# Side-chain substitutions in a nanobody designed against a ComEA family protein

The target was a ComEA family DNA-binding protein from Alteromonas, and the sequence used may represent a single domain. The site lay toward its C-terminus, on helices and their connecting loops. All structures and binding outcomes described here came from computational prediction rather than experiment.

Target sequence: MKKHITLSALVALTGLIFMQPAFAAESPSNKSNVSATSQAQSSLLDLNSATLEQLSALKGIGKTKAKAIVEYRQSVGKFHHVDQLSEVRGIGEKLLAALKPQLRV

Starting nanobody (VHH, 119 residues): QVQLQESGGGLVQAGGSLRLSCAASGSDISKYSMGWYRQAPGKLRELVAAIYLRGSISYADSVKGRFTISRDNAKNTVYLQMNSLKAEDTAVYYCNARRRYDDEFYDYWGQGTQVTVSS

The predicted pose of the binder on its target:
């Protein structure tokens, strides 16, 4: 029996501060502009906040495996280590090894 | 079917230590990801420590440096060494064994052991 749990989206990266030359004074924060470099570490996909679409876009992961990841997260609990993916249906050892560099918890 | 039995809980002064044991029967724990969870009154159950099947270990941030999980496959037993105990560590501690086999997910829990840390 498979459990299907719809993830309520943590879709919005709220807290991104856009600094535009013409509108720098509108920012309520002292934060500098957001750059592609500052997003490099966040480009690893967070297993605990990733949407179904983001998971499905991973190499070797389609909709079925992405749903299995979301279902595991909702029914079993948040991931505390990427190796926990071995407990998710459809994710074997070879796939897990390929996924680990793309993921964080 | 796996049966899990926790032991080693009790009353201890803050700053003290306890070692919890989880004796497993019915299957070999080397086939499972093993973990300790805890639940305080009015709170959700939370992970304390886990040893995953691949051998990696996770700890909750609140216990890092104070607690150590280990397993002894020959005794079919998992341990949680708890040092520098604090009042906020007071909870029922549960042993957990998890396994995916074929299309099935198996999730076994012990009955729990009470840990009470007094100041």
């Amino acid at each position: 029996m498979k459990k299907h749990i719809t993830l309520s989206a943590l879709v919005a990266l709220t807290g991104l501060i856009f600094m535009q030359p013409a509108f720098a004074a509108e920012s309520p924060s002292n934060k500098s502009n957001v750059s592609a470099t500052s997003q490099a570490q966040s480009s690893l996909l967070d297993l605990n906040s990733a949407t179904l679409e983001q998971l499905s876009a991973l190499k070797g992961i389609g909709k079925t495996k992405a749903k299995a990841i979301v279902e595991y997260r909702q029914s079993v609990g948040k991931f505390h280590h990427v190796d926990q993916l071995s407990e998710v249906r459809g994710i074997g050892e070879k796939l897990l090894a390929a996924l680990k560099p793309q993921l964080r918890v | 079917q796996v049966q899990l039995q926790e032991s080693g809980g009790g009353l201890v002064q803050a700053g003290g230590s306890l070692r919890l044991s989880c004796a497993a029967s019915g299957s070999d724990i080397s086939k499972y990801s093993m973990g300790w969870y805890r639940q305080a009154p009015g709170k959700l159950r939370e992970l304390v420590a886990a040893i995953y099947l691949r051998g990696s270990i996770s700890y909750a941030d609140s216990v890092k440096g104070r607690f150590t999980i280990s397993r002894d496959n020959a005794k079919n037993t998992v341990y949680l060494q708890m040092n520098s105990l604090k009042a906020e560590d007071t909870a029922v501690y549960y042993c957990n064994a998890r396994r995916r086999y074929d299309d099935e997910f198996y999730d076994y829990w012990g009955q729990g052991t009470q840990v009470t840390v007094s100041s």

Residues are numbered sequentially along each chain, without an antibody numbering scheme. Each variant was compared with its parent, the best design up to that point.

## 1. Y52F

Y52F, in CDR2, was predicted to bind far worse than the starting design. Tyr52 had rested against target His81 and Gln84, but the phenylalanine variant could not be docked reliably. Only a hydroxyl was removed, which suggested that this group mattered, although the starting contacts did not show why.

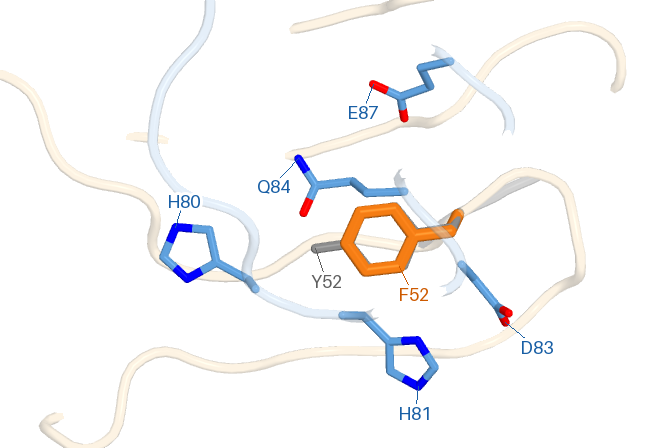
Y52F laid onto the parent's pose near target His81 and Gln84, with the old side chain gray, the new one orange and target residues blue. The close-ups each come from a single predicted structure, whose polar contacts are dashed; the text goes by what most predictions agree on, which may be fewer bonds.

## 2. Y52S and R98W

With Y52S in CDR2 and R98W in CDR3, predicted binding was much worse. Tyr52 had covered target His81 and Gln84, and Arg98 had lain against target Val76 and Glu87. No dependable complex emerged, and the loss of a ring at one position could not be separated from the exchange of charge for bulk at the other.

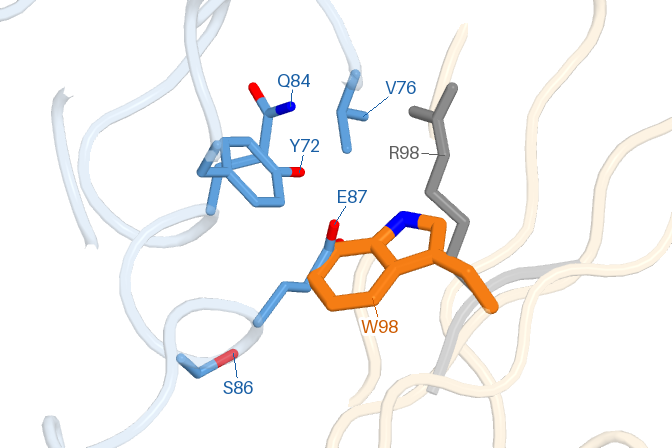
R98W laid onto the parent's pose near target Val76 and Glu87.

## 3. S58R

The CDR2 substitution S58R was also predicted to bind far worse. Ser58 had hydrogen-bonded to the backbone of target His80, whereas the arginine variant had no well-defined placement. A long, charged side chain may not have fitted so near the target's main chain.

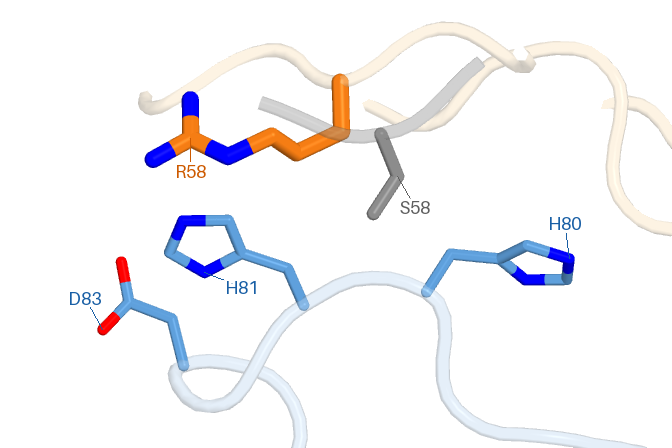
S58R beside target His80, His81 and Asp83.

## 4. F105V

F105V, in CDR3, made predicted binding far worse. Phe105 had sat against target Tyr72 and Val76, a largely nonpolar patch, and with valine the binding mode was uncertain. Valine is hydrophobic too, but was perhaps too short to reach this surface.

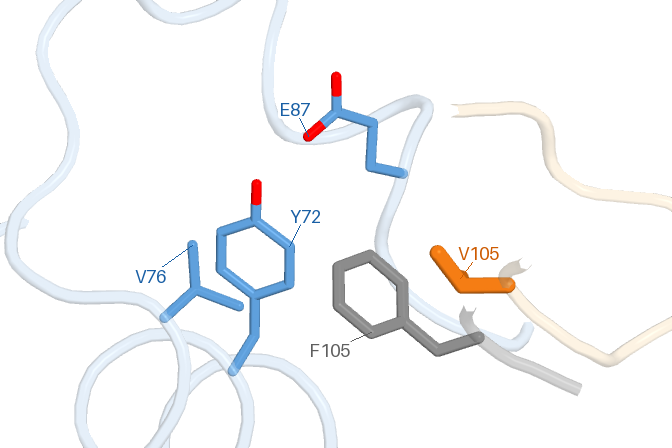
F105V with target Tyr72, Val76 and Glu87.

## 5. S58G

S58G was predicted to bind worse, though by less than S58R. Glycine lacked the hydroxyl for the bond to the target's His80 backbone, and the complex could not be modelled with confidence. The two variants suggested that this position needed a side chain, but a small one. The starting design remained the parent.

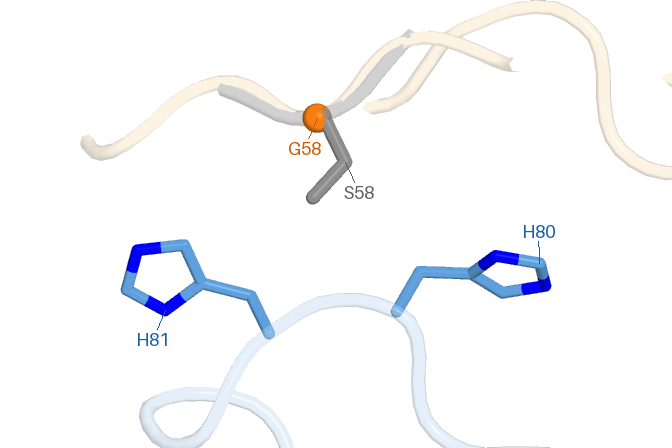
S58G laid onto the parent's pose near target His80 and His81.

## 6. R100K and F105L

The CDR3 pair R100K and F105L was predicted to bind better and became the parent. Arg100 had hydrogen-bonded to the backbone of target Ser86 and Val88 while lying along Glu87, Val88 and Arg89. Lysine kept those bonds and the Glu87 contact, and added a bond to the target's Ile91 backbone. Its compact ammonium group plausibly suited the carbonyls of this loop.

Leu105 retained target Tyr72 and exchanged Val76 for Glu87. As the nanobody repositioned, its Arg98 formed a salt bridge with target Glu87, and its Asp103 bonded to the backbone of target Gly90. Neither substitution could be credited alone.

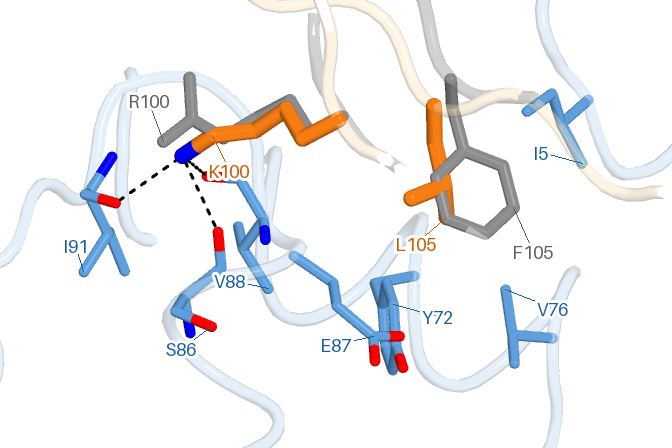
R100K and F105L, with the parent laid onto the new pose, near target Tyr72, Ser86, Glu87, Val88 and Ile91.

## 7. S33P

Predicted binding was worse with S33P in CDR1. Ser33 had hydrogen-bonded to target Glu87, which proline, having no donor, could only touch. The nanobody moved, and although Tyr52 gained contact with target Asp83, it lost a hydrogen bond to target Gln84. The Arg54 salt bridge to target Asp83 and the Ser58 bond to the target's His80 backbone also disappeared, so the cost seemed to spread into CDR2.

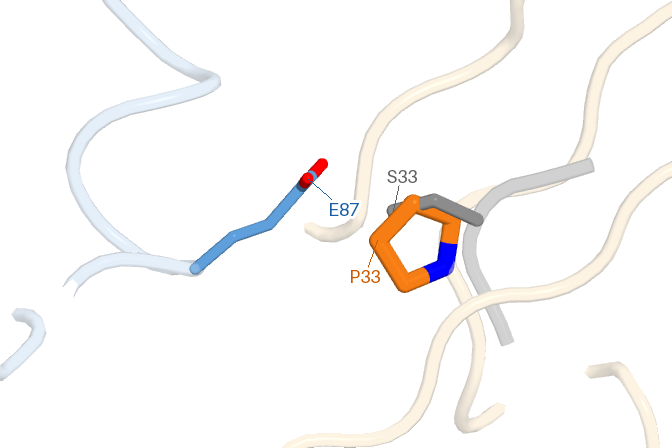
S33P beside target Glu87.

## 8. R54S

R54S, in CDR2, was predicted to bind about as well as the parent, which was retained. Arg54 had formed salt bridges with target Asp83 and Glu93 and touched Leu96, but also lay close to the target's own Lys100. In an altered pose, serine simply hydrogen-bonded to Asp83. The salt bridges appeared dispensable, perhaps because repulsion from that lysine had offset them.

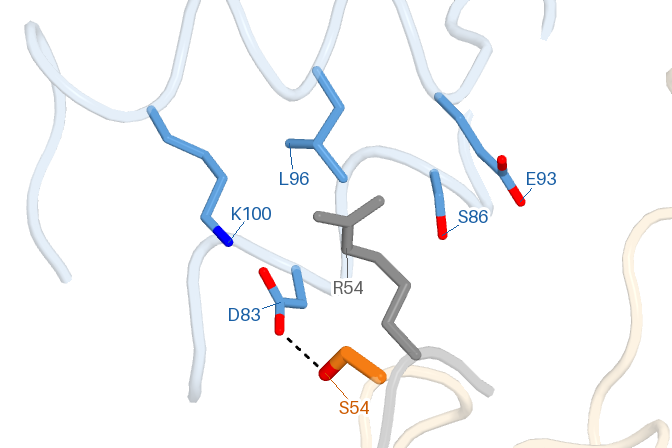
R54S with target Asp83, Glu93, Leu96 and Lys100.

## 9. Y106L

Y106L, in CDR3, left predicted binding essentially unchanged and was not kept. Tyr106 had only grazed target Lys2, and leucine made no consistent contact. The nanobody shifted, and Arg98 lost its salt bridge and Leu105 its contact with target Glu87, without evident cost.

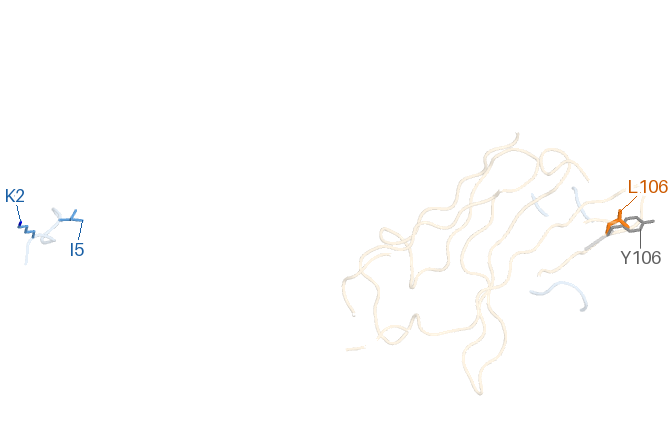
Y106L near target Lys2 and Ile5.

## 10. L105D

L105D was predicted to bind much worse. Leu105 had nestled against target Tyr72 and Glu87, and the aspartate variant found no reliable position. Aspartate would have removed hydrophobic contact and brought a negative charge near Glu87. As with F105V, the result pointed to a need for a sizeable nonpolar side chain.

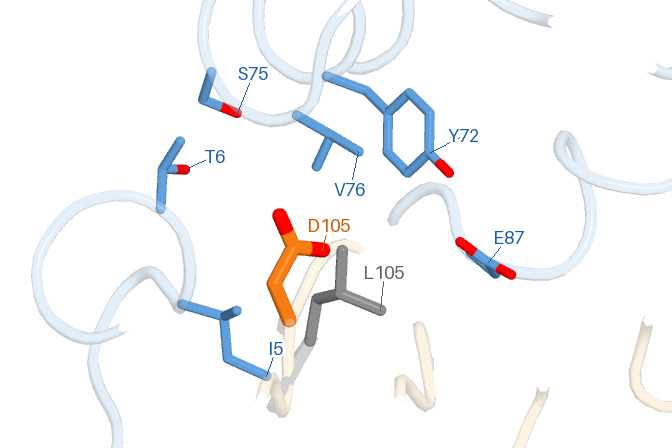
L105D laid onto the parent's pose near target Tyr72, Val76 and Glu87.

## 11. R98K

For R98K, predicted binding was about the same, and the parent stood. Lysine stayed against target Glu87 but lacked the salt bridge made by arginine. As with Y106L, that bridge seemed inessential, although a nearby positive charge may still have helped.

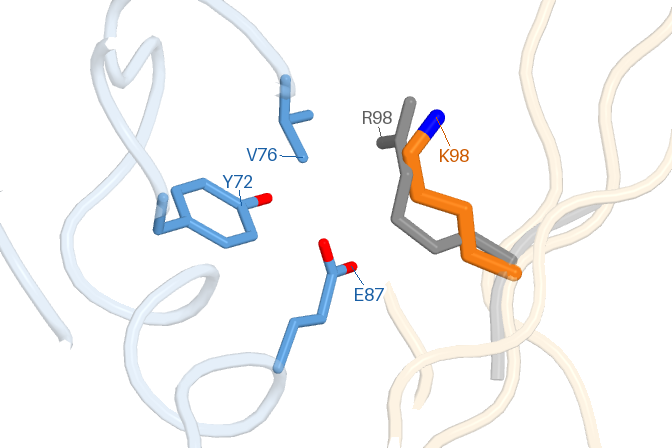
R98K with target Tyr72, Val76 and Glu87.

## 12. K100Y

The K100Y variant was predicted to bind far worse. The nanobody's Lys100 had bonded to the backbone of target Ser86, Val88 and Ile91, whereas tyrosine gave no trustworthy model of the complex. A rigid, neutral ring was probably unable to replace a flexible, charged donor in this loop.

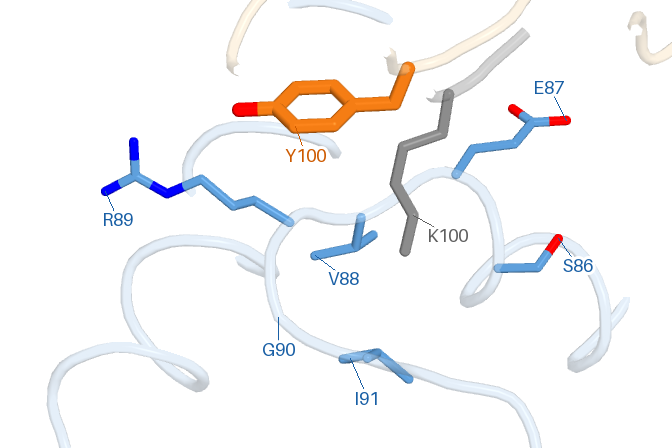
K100Y beside target Ser86, Val88 and Ile91.

## 13. Y52H

Y52H made predicted binding much worse. In this parent, Tyr52 touched target His81 and Gln84 and hydrogen-bonded to the latter, but histidine kept only the Gln84 contact. The nanobody was displaced, and Arg98 lost its salt bridge to target Glu87. Taken with Y52F, this suggested that both the reach and the hydroxyl of tyrosine mattered.

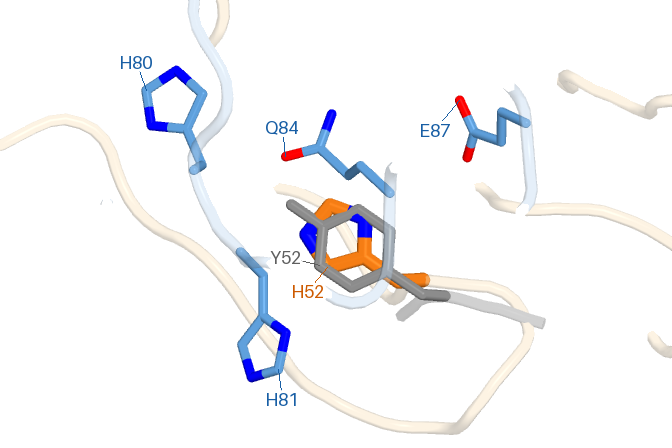
Y52H with target His81 and Gln84.

## 14. R54L

R54L was predicted to bind better and was carried forward. In an adjusted pose, leucine leaned against target Asp83 and Glu93, giving up arginine's salt bridges and Leu96 contact but also its closeness to target Lys100. Serine had removed the charge without a gain, so the benefit may have come from combining neutrality with enough bulk to cover the surface.

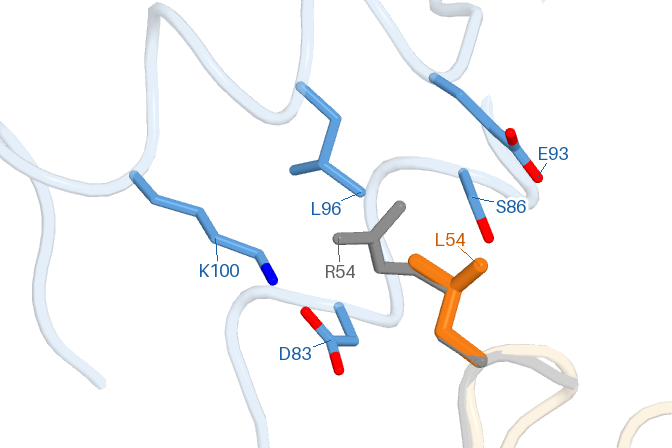
R54L with target Asp83, Glu93, Leu96 and Lys100.

## 15. L54V

L54V was predicted to bind worse than the new parent. Valine still touched target Asp83 but no longer reached Glu93. Its shorter, β-branched side chain probably filled the space less well than leucine.

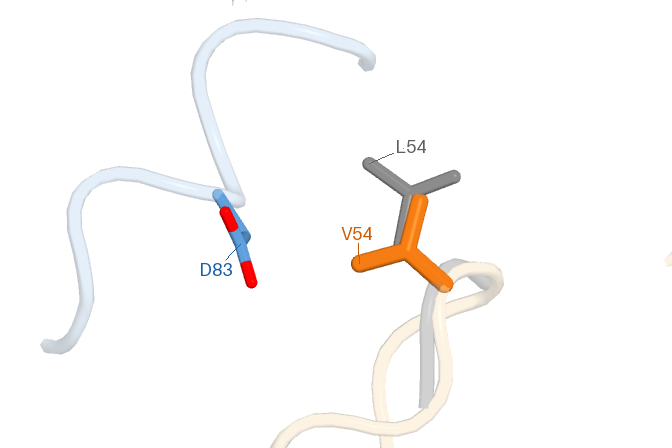
L54V beside target Asp83, with the parent laid onto the new pose.

## 16. D107S

With D107S in CDR3, predicted binding was better, and this variant became the parent. Neither aspartate nor serine contacted the target persistently. Elsewhere, Arg98 moved its packing from target Glu87 to Val76 while keeping the Glu87 salt bridge. The contacts did not clearly explain the gain, which may have reflected an indirect effect on CDR3.

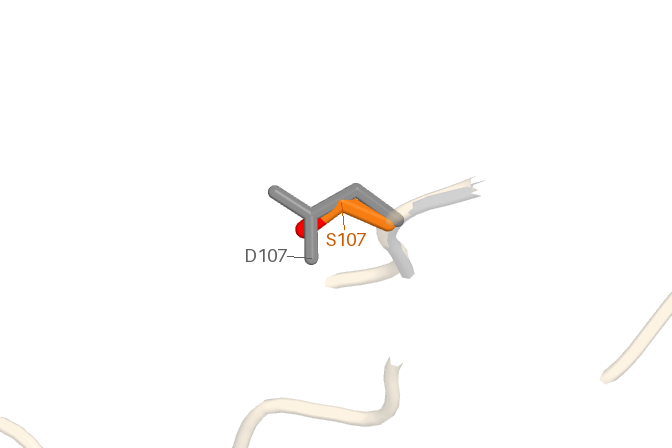
D107S, with no target residue close enough to be drawn.

## 17. S58H and K100G

Together, S58H and K100G were predicted to bind far worse. His58 lay against target His80, as serine did in this parent. Gly100, however, lost lysine's backbone hydrogen bonds and merely brushed target Ser86 and Glu87, while the nanobody's Asp103 disengaged from target Arg89 and Gly90. New contacts of Ser33 with target Glu87 and of Leu54 with target Leu96 did not compensate.

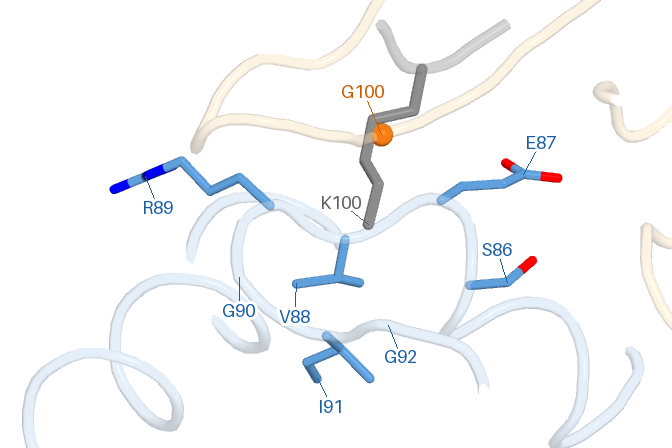
K100G beside target Ser86, Glu87, Val88 and Ile91.

## 18. K100G

K100G alone was likewise predicted to bind far worse, so it sufficed for a loss like that of the preceding pair. A main-chain hydrogen bond with target Glu87 replaced lysine's bonds to Ser86, Val88 and Ile91. The nanobody resettled, with Ser33, Tyr52 and Leu54 gaining contacts, but Ser58 left target His80 and Asp103 lost its bond to target Gly90. The lysine thus appeared to anchor CDR3.

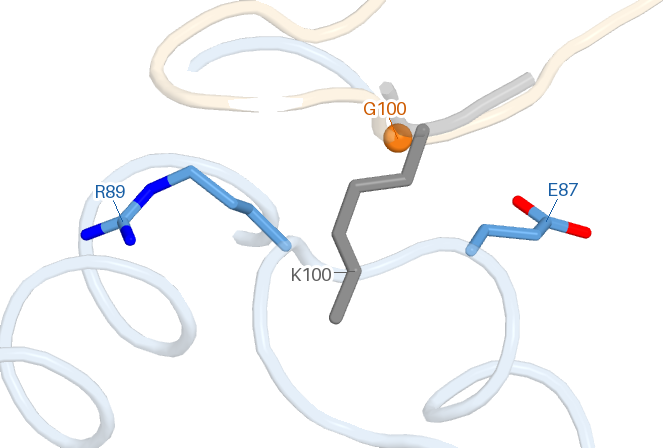
K100G near target Glu87 and Arg89, with the parent laid onto the new pose.

## 19. S33K and K100H

S33K with K100H gave much worse predicted binding and no credible docking. The pair replaced both the serine that bonded to target Glu87 and the lysine that bonded to the adjoining backbone. Histidine's shorter reach would fit the earlier results at position 100, but the two effects could not be separated.

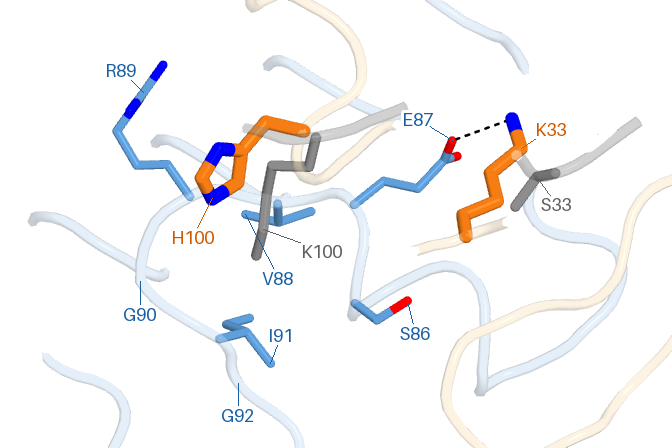
K100H and S33K near target Ser86, Glu87, Val88 and Ile91.

## Final design and preferences of the target

The best design was variant 16, carrying R54L, R100K, F105L and D107S. It was predicted to bind far better than the starting nanobody, with a confidently modelled interface.

Final sequence: QVQLQESGGGLVQAGGSLRLSCAASGSDISKYSMGWYRQAPGKLRELVAAIYLLGSISYADSVKGRFTISRDNAKNTVYLQMNSLKAEDTAVYYCNARRKYDDELYSYWGQGTQVTVSS

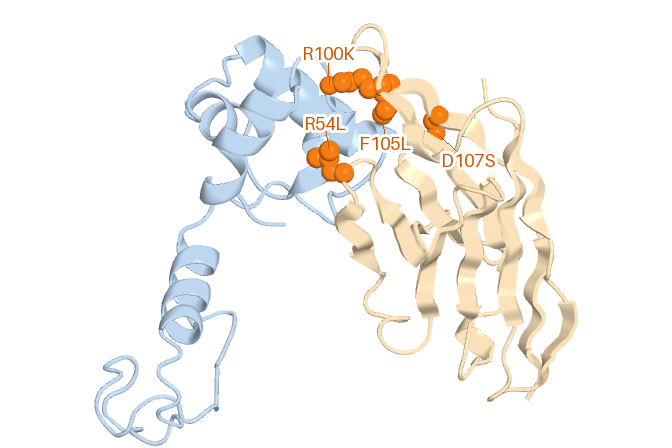
The final complex, with the target pale blue, the nanobody pale orange and side chains that differ from the start shown as orange spheres.

In CDR3, the predictions favored lysine at position 100, bonded to the backbone of target Ser86, Val88 and Ile91, and a sizeable hydrophobic residue such as leucine at 105, against target Tyr72. Arginine or lysine served at 98 beside target Glu87. The nanobody's Asp103 and Glu104 engaged target Gly90 and Arg89, respectively, but were not varied. Position 106 tolerated leucine, and serine was preferred to aspartate at 107.

Elsewhere, the predictions favored Tyr52 against target His81 and Gln84, Leu54 over target Asp83, and small polar serines at 33 and 58, facing target Glu87 and His80. Framework Leu47 against target His80 and Ser56 bonded to target Asp83 completed the interface, both untested.

The predictions argued against glycine or tyrosine at 100, valine or aspartate at 105, phenylalanine or histidine at 52, arginine or glycine at 58, proline at 33 and valine at 54. Overall, they favored well-placed hydrogen bonds and side chains of fitting length over salt bridges, several of which were lost without penalty.